The binder covers a largely helical face of a bacterial SCP2 domain-containing protein, where exposed phenylalanine, leucine and valine side chains form a greasy patch bordered by arginine and lysine. All structures and binding outcomes described here come from computation, and none has been measured.

Target sequence: MSSRAAPPDDISPESFFTNWVPAAVASDPSRRDRLGASAHDLEFTLEGEGGGVFGVHIADGAVRGSVGALEHADLRVRLDVSTWRALNRGELSAPEAFLRRRVHLRGNLFLAVKLHVILG

Starting binder: MDEFVEMFVEQYLASPEYRAEMEETMALLRARERELTRRVRETGSEAALERLQEVRSELNLLRQVREEVAKRQ

The binder has three helices. At the start, helix 1 lies against target F98, L109 and F110, helix 2 runs from target F110 past K114 to V117, and helix 3 reaches target F110, V113 and H116. Each variant is made from the best design so far and compared with it. All edits are in the binder.

What happens with Q11→L + R51→Y + E58→K?

Result: The variant is predicted to bind much worse and is dropped. No reliable complex emerges. Leucine cannot make the hydrogen bonds that Q11, in helix 1, forms with the backbone of target G107 and L109. In helix 3, lysine reverses the charge beside target H116, while R51 only grazed the target. The edits' separate effects are unknown.

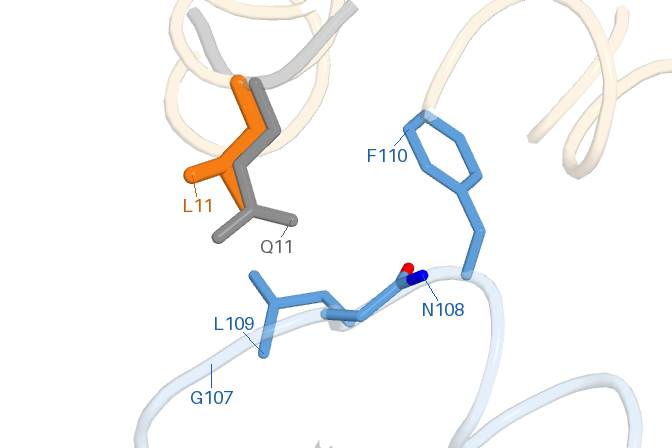
Q11→L laid onto the earlier pose near target G107, N108, L109 and F110, with the old side chain gray, the new one orange and target residues blue. Throughout, dashed lines are the polar contacts of just the one model drawn; a bond that most other predictions lack is treated as absent in the text.

How does Y18→N + L28→Y + R32→I fare?

Result: This helix 2 combination is computed to be unfavorable and is not kept. N18 hydrogen-bonds to target N108 but gives up the tyrosine's contact with target F110. Y28 adds a hydrogen bond to the backbone of target R34, and I32 removes a positive charge near that arginine while losing target V117. The lost nonpolar contacts may outweigh the gains.

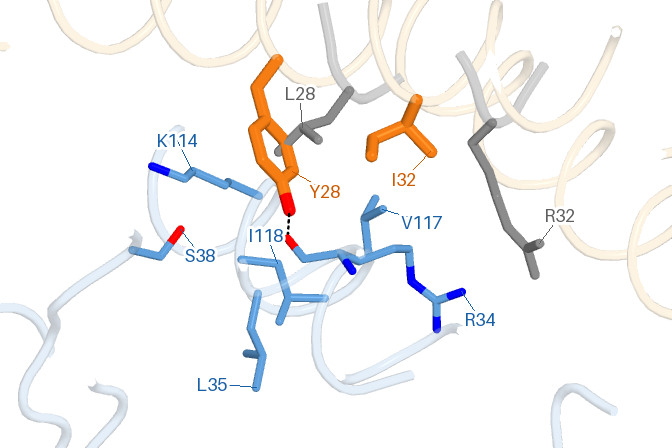
L28→Y and R32→I with target R34, K114, V117 and I118.

What does F8→L do?

Result: The edit is predicted to be beneficial and is carried forward. Leucine keeps helix 1 against target L109 and F110, though here it misses V113. Binder F4 shifts from target L99 to L109, binder E21 hydrogen-bonds to target N108, and binder E54 pairs with target R4. The smaller side chain may let the helices settle more comfortably.

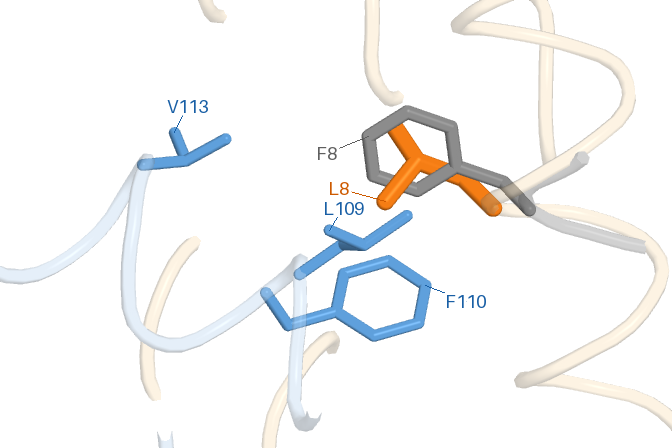
F8→L beside target L109, F110 and V113.

What comes of E3→P + T25→D + V55→T?

Result: Binding is predicted to be far worse, and the variant is discarded. The complex cannot be modelled with confidence. Proline removes E3's salt bridge to target R101 and may disturb the start of helix 1. T25 lay against target V113 and K114, whereas V55 had no lasting contact with the target. No one edit can be blamed.

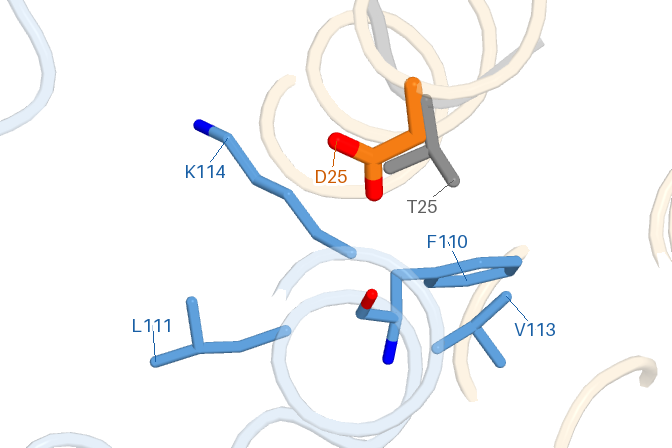
T25→D laid onto the earlier pose near target F110, V113 and K114.

And T25→D + R30→E + R32→M?

Result: This variant is predicted to bind better and becomes the best design so far. In helix 2, D25 gives up threonine's contact with target V113 and forms salt bridges with target R34 and K114. M32 rests against target D33 and R34, where arginine had placed like charges together. E30 stays off the interface. Better charge matching is a plausible cause, though the edits share the credit.

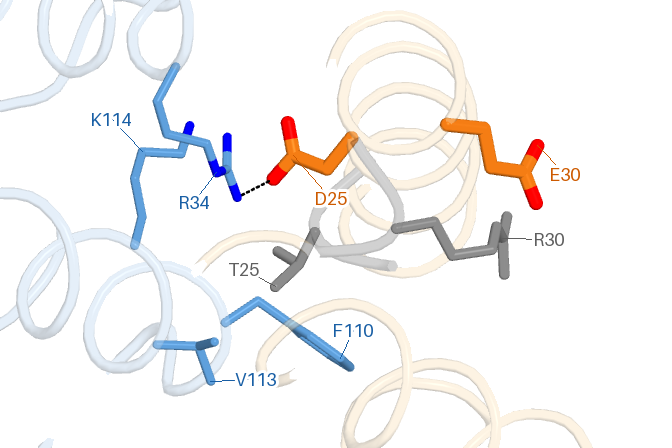
T25→D and R30→E with target R34, F110, V113 and K114.

What is the effect of D25→V?

Result: It is predicted to be deleterious, so D25 stays. Valine touches target K114 but cannot form salt bridges with it or with target R34. Binder E21 also loses its hydrogen bonds to target H40 and N108. New nonpolar contacts with target F110 and V117 apparently do not compensate, suggesting that this spot suits an acid.

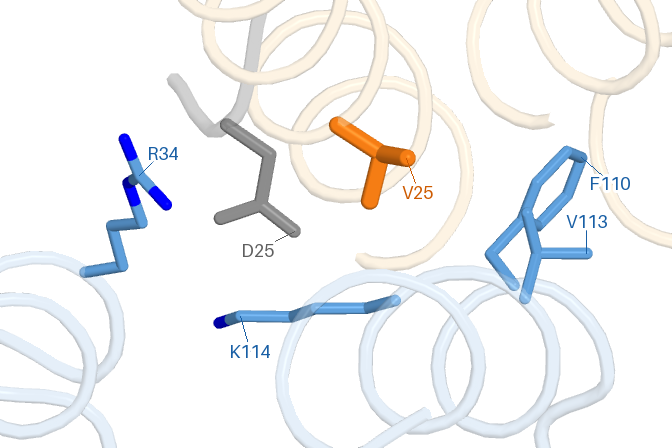
D25→V among target R34, F110, V113 and K114.

How does E3→R compare?

Result: The edit is predicted to be neutral and is not adopted. At the start of helix 1, a salt bridge with target R101 gives way to like charges side by side, while the arginine leans on target F98. Either the new contact offsets the loss or the salt bridge contributes little.

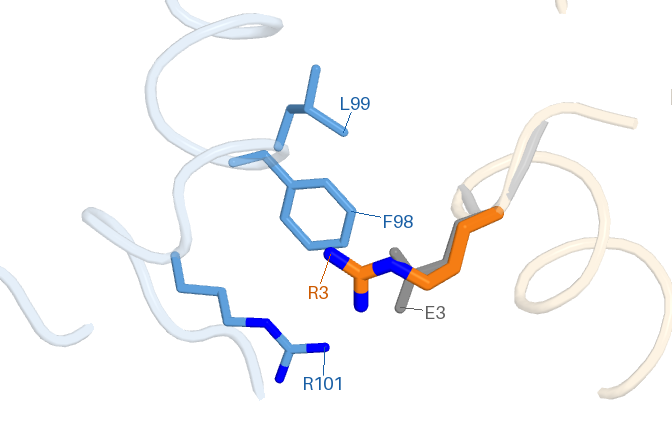
E3→R near target F98, L99 and R101.

What follows from L8→V + E21→R + L29→E?

Result: The set is computed to be strongly unfavorable and is left behind. Its placement on the target is uncertain. Valine shortens a side chain nestled among target L109, F110 and V113. Arginine replaces the acid that hydrogen-bonded to target H40 and N108, and glutamate replaces a leucine lying along target R34. Any of these could be responsible.

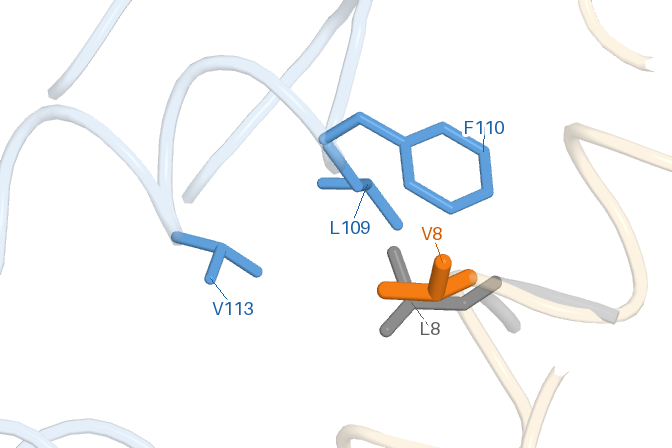
L8→V laid onto the earlier pose beside target L109, F110 and V113.

What about M32→S + E54→L + E58→D?

Result: The variant is predicted to bind far worse and is not retained. Small S32 only brushes target D33 and no longer covers R34. In helix 3, L54 touches target R34 but forfeits the salt bridge to target R4. The shorter D58 still pairs with target R34 but misses V117. Binder F4 also loses target L109 and V113, so the cost may be spread across the interface.

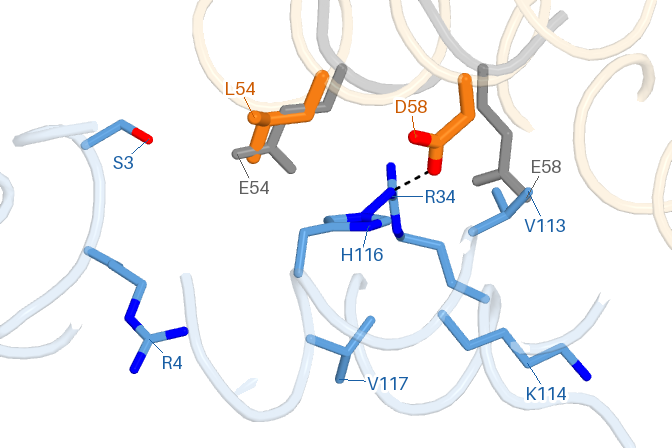
E58→D and E54→L with target R4, R34, V113 and V117.

How does the binder respond to L8→F + D25→V + R51→E?

Result: These edits are predicted to be highly deleterious, and none is kept. F8 touches the same target residues as leucine, but binder F4 moves off target L109 and V113. V25 loses the salt bridges to target R34 and K114, although E51 makes its own with R34. F8 and V25 each did less well in single-edit comparisons, so they probably account for much of the decline.

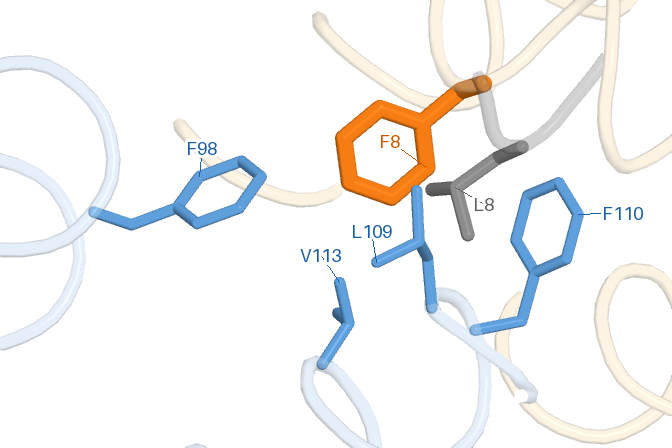
L8→F with target F98, L109, F110 and V113.

What does V5→T + E35→R + L62→F bring?

Result: The combination is computed to be favorable, and all three edits go forward. In helix 3, F62 keeps leucine's contact with target F110 and extends to V113, plausibly covering more of the greasy patch. R35, in helix 2, gains a salt bridge with target D33. Like the valine before it, T5 makes no persistent target contact. Their individual contributions are not separated.

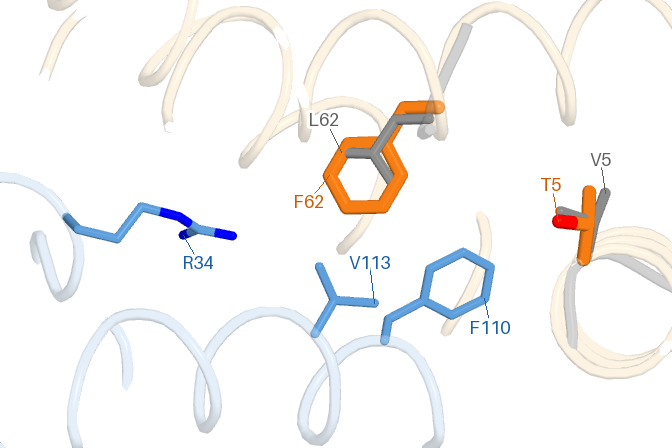
L62→F and V5→T with target R34, F110 and V113.

How does Q11→M turn out?

Result: Predicted binding is much worse, and Q11 remains. The variant yields no trustworthy binding arrangement. Methionine is close to glutamine in size but lacks the amide that hydrogen-bonds to the backbone of target G107 and L109. The earlier variant with leucine here also lacked it, so those bonds probably anchor helix 1.

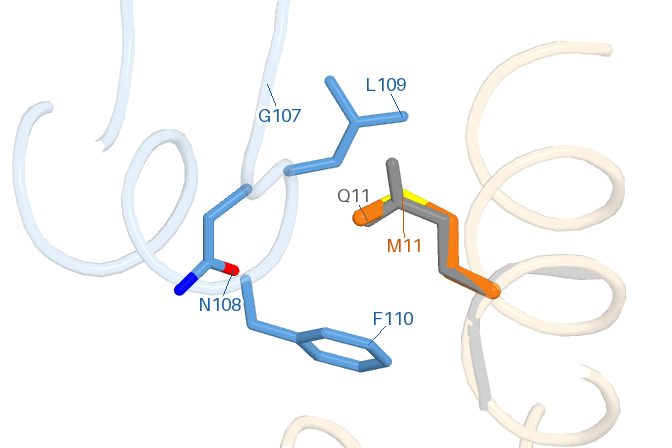
Q11→M laid onto the earlier pose near target G107, N108, L109 and F110.

What happens with L29→W + M32→Y + F62→W?

Result: The variant is predicted to bind far worse and is set aside. W29 reaches target K114 and V117 and hydrogen-bonds to the backbone of target R34. Y32 hydrogen-bonds to target S30, and W62 keeps target F110 and V113. However, binder D25 loses its salt bridge to target R34, and binder E21 loses its own to target K114. The bulky rings may crowd these charged pairs apart.

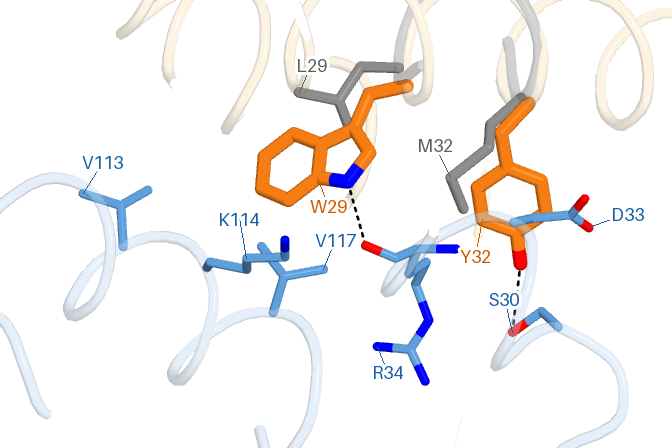
M32→Y and L29→W with target S30, D33, R34, K114 and V117.

What does R35→Q do?

Result: It is predicted to be neutral, and R35 stays. Glutamine gives up the salt bridge to target D33 and finds no regular partner. That bridge therefore seems dispensable, which hints that the earlier gain owed more to F62, T5 or the removal of E35.

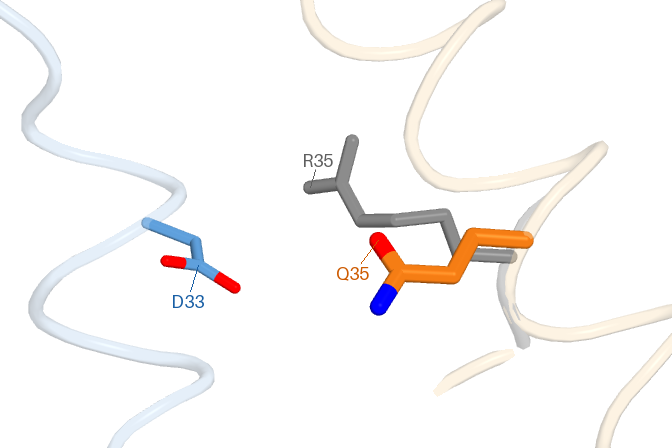
R35→Q near target D33.

How about M1→L + Y18→D + A31→R?

Result: This set is computed to be unfavorable and goes no further. Binder positions 1 and 31 remain off the interface. D18 still touches target F110 but loses N108, while binder Q11 trades its hydrogen bond to the backbone of target G107 for one to N108. Replacing the tyrosine is the likeliest cause, though it is not isolated.

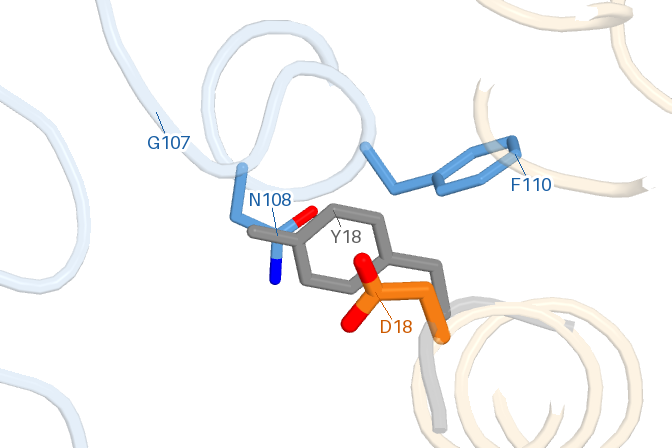
Y18→D beside target G107, N108 and F110.

What comes of L8→K + Y18→L + L28→N?

Result: The edits are predicted to be strongly deleterious and are dropped. No dependable complex is obtained. Lysine brings a charge to a position facing target L109 and F110, where burial would be costly. L18 removes the ring beside target N108 and F110, and N28 replaces a nonpolar contact with target R34. Each could contribute.

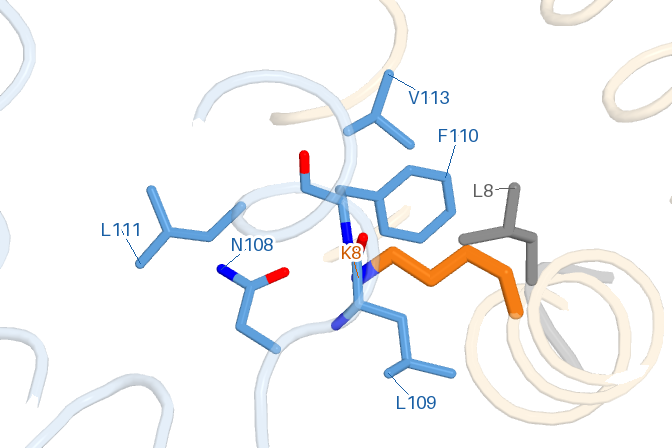
L8→K laid onto the earlier pose near target L109, F110 and V113.

What is the effect of M7→F?

Result: The variant is predicted to bind about equally well, so M7 is retained. Phenylalanine meets target F98 and L109 just as methionine does, though binder D25 loses some contact with target R34. This part of helix 1 seems to accept either hydrophobic shape.

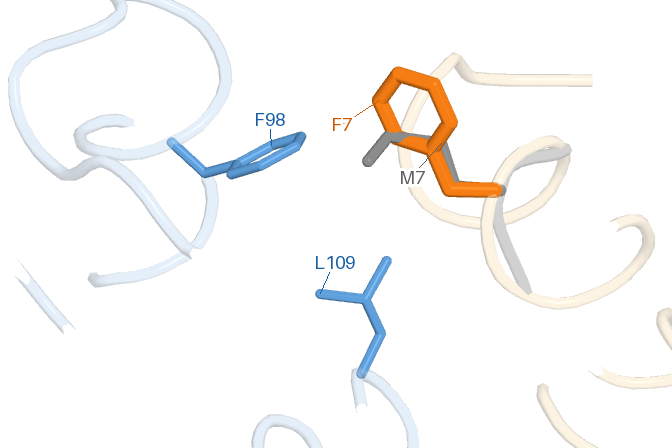
M7→F with target F98 and L109.

How does Y18→F fare?

Result: It is computed to be very unfavorable, and Y18 stays. The binder can no longer be placed reliably. Only the hydroxyl is removed from the ring that lay against target N108 and F110. No hydrogen bond to the target is seen for that hydroxyl, so the contacts do not explain an effect this large.

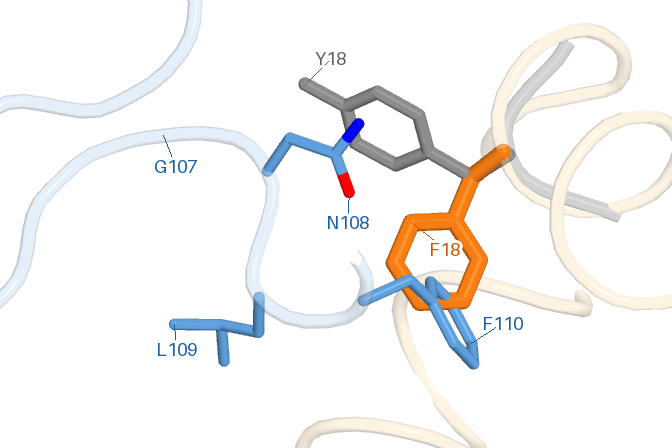
Y18→F laid onto the earlier pose near target G107, N108, L109 and F110.

The best design overall carries V5→T + F8→L + T25→D + R30→E + R32→M + E35→R + L62→F. It is predicted to bind far better than the starting binder, and its interface is modelled with confidence.

Final binder: MDEFTEMLVEQYLASPEYRAEMEEDMALLEAMERRLTRRVRETGSEAALERLQEVRSELNLFRQVREEVAKRQ

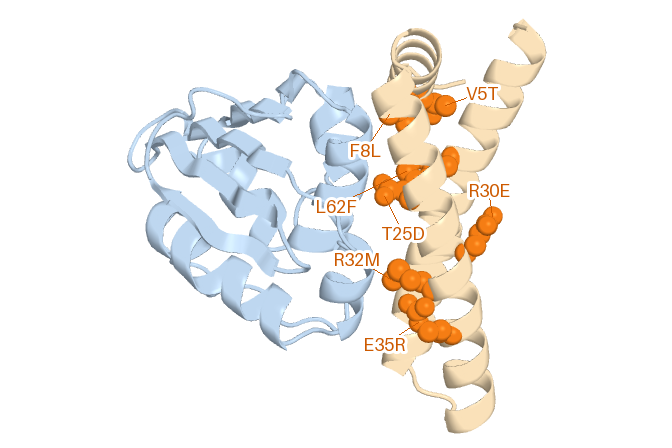
The whole final complex, with the target pale blue, the binder pale orange and side chains that differ from the start as orange spheres.

Against this target, the predictions favor a hydrophobic center with well-matched polar edges. Binder F4, M7, L8, Y12, M22 and F62 cover the patch formed by target F98, L109, F110 and V113. Leucine is preferred to phenylalanine at binder position 8, while position 7 accepts methionine or phenylalanine. Beside the target's G107–N108 loop, the predictions favor glutamine at binder position 11, for its backbone hydrogen bonds, and tyrosine at 18.

They also favor acids facing the target's basic rim. The evidence is clearest for binder D25, between target R34 and K114, and less direct for binder E21, E54 and E58. Moderately sized nonpolar side chains at binder positions 28, 29 and 32 lie along target R34. The salt bridges from binder positions 3 and 35 appear optional.

The predictions argue against a nonpolar residue at binder position 11, valine at 25 and replacing Y18, even with phenylalanine. Judging only from combined edits, a charge at position 8 and bulky aromatics at 29 and 32 are also best avoided.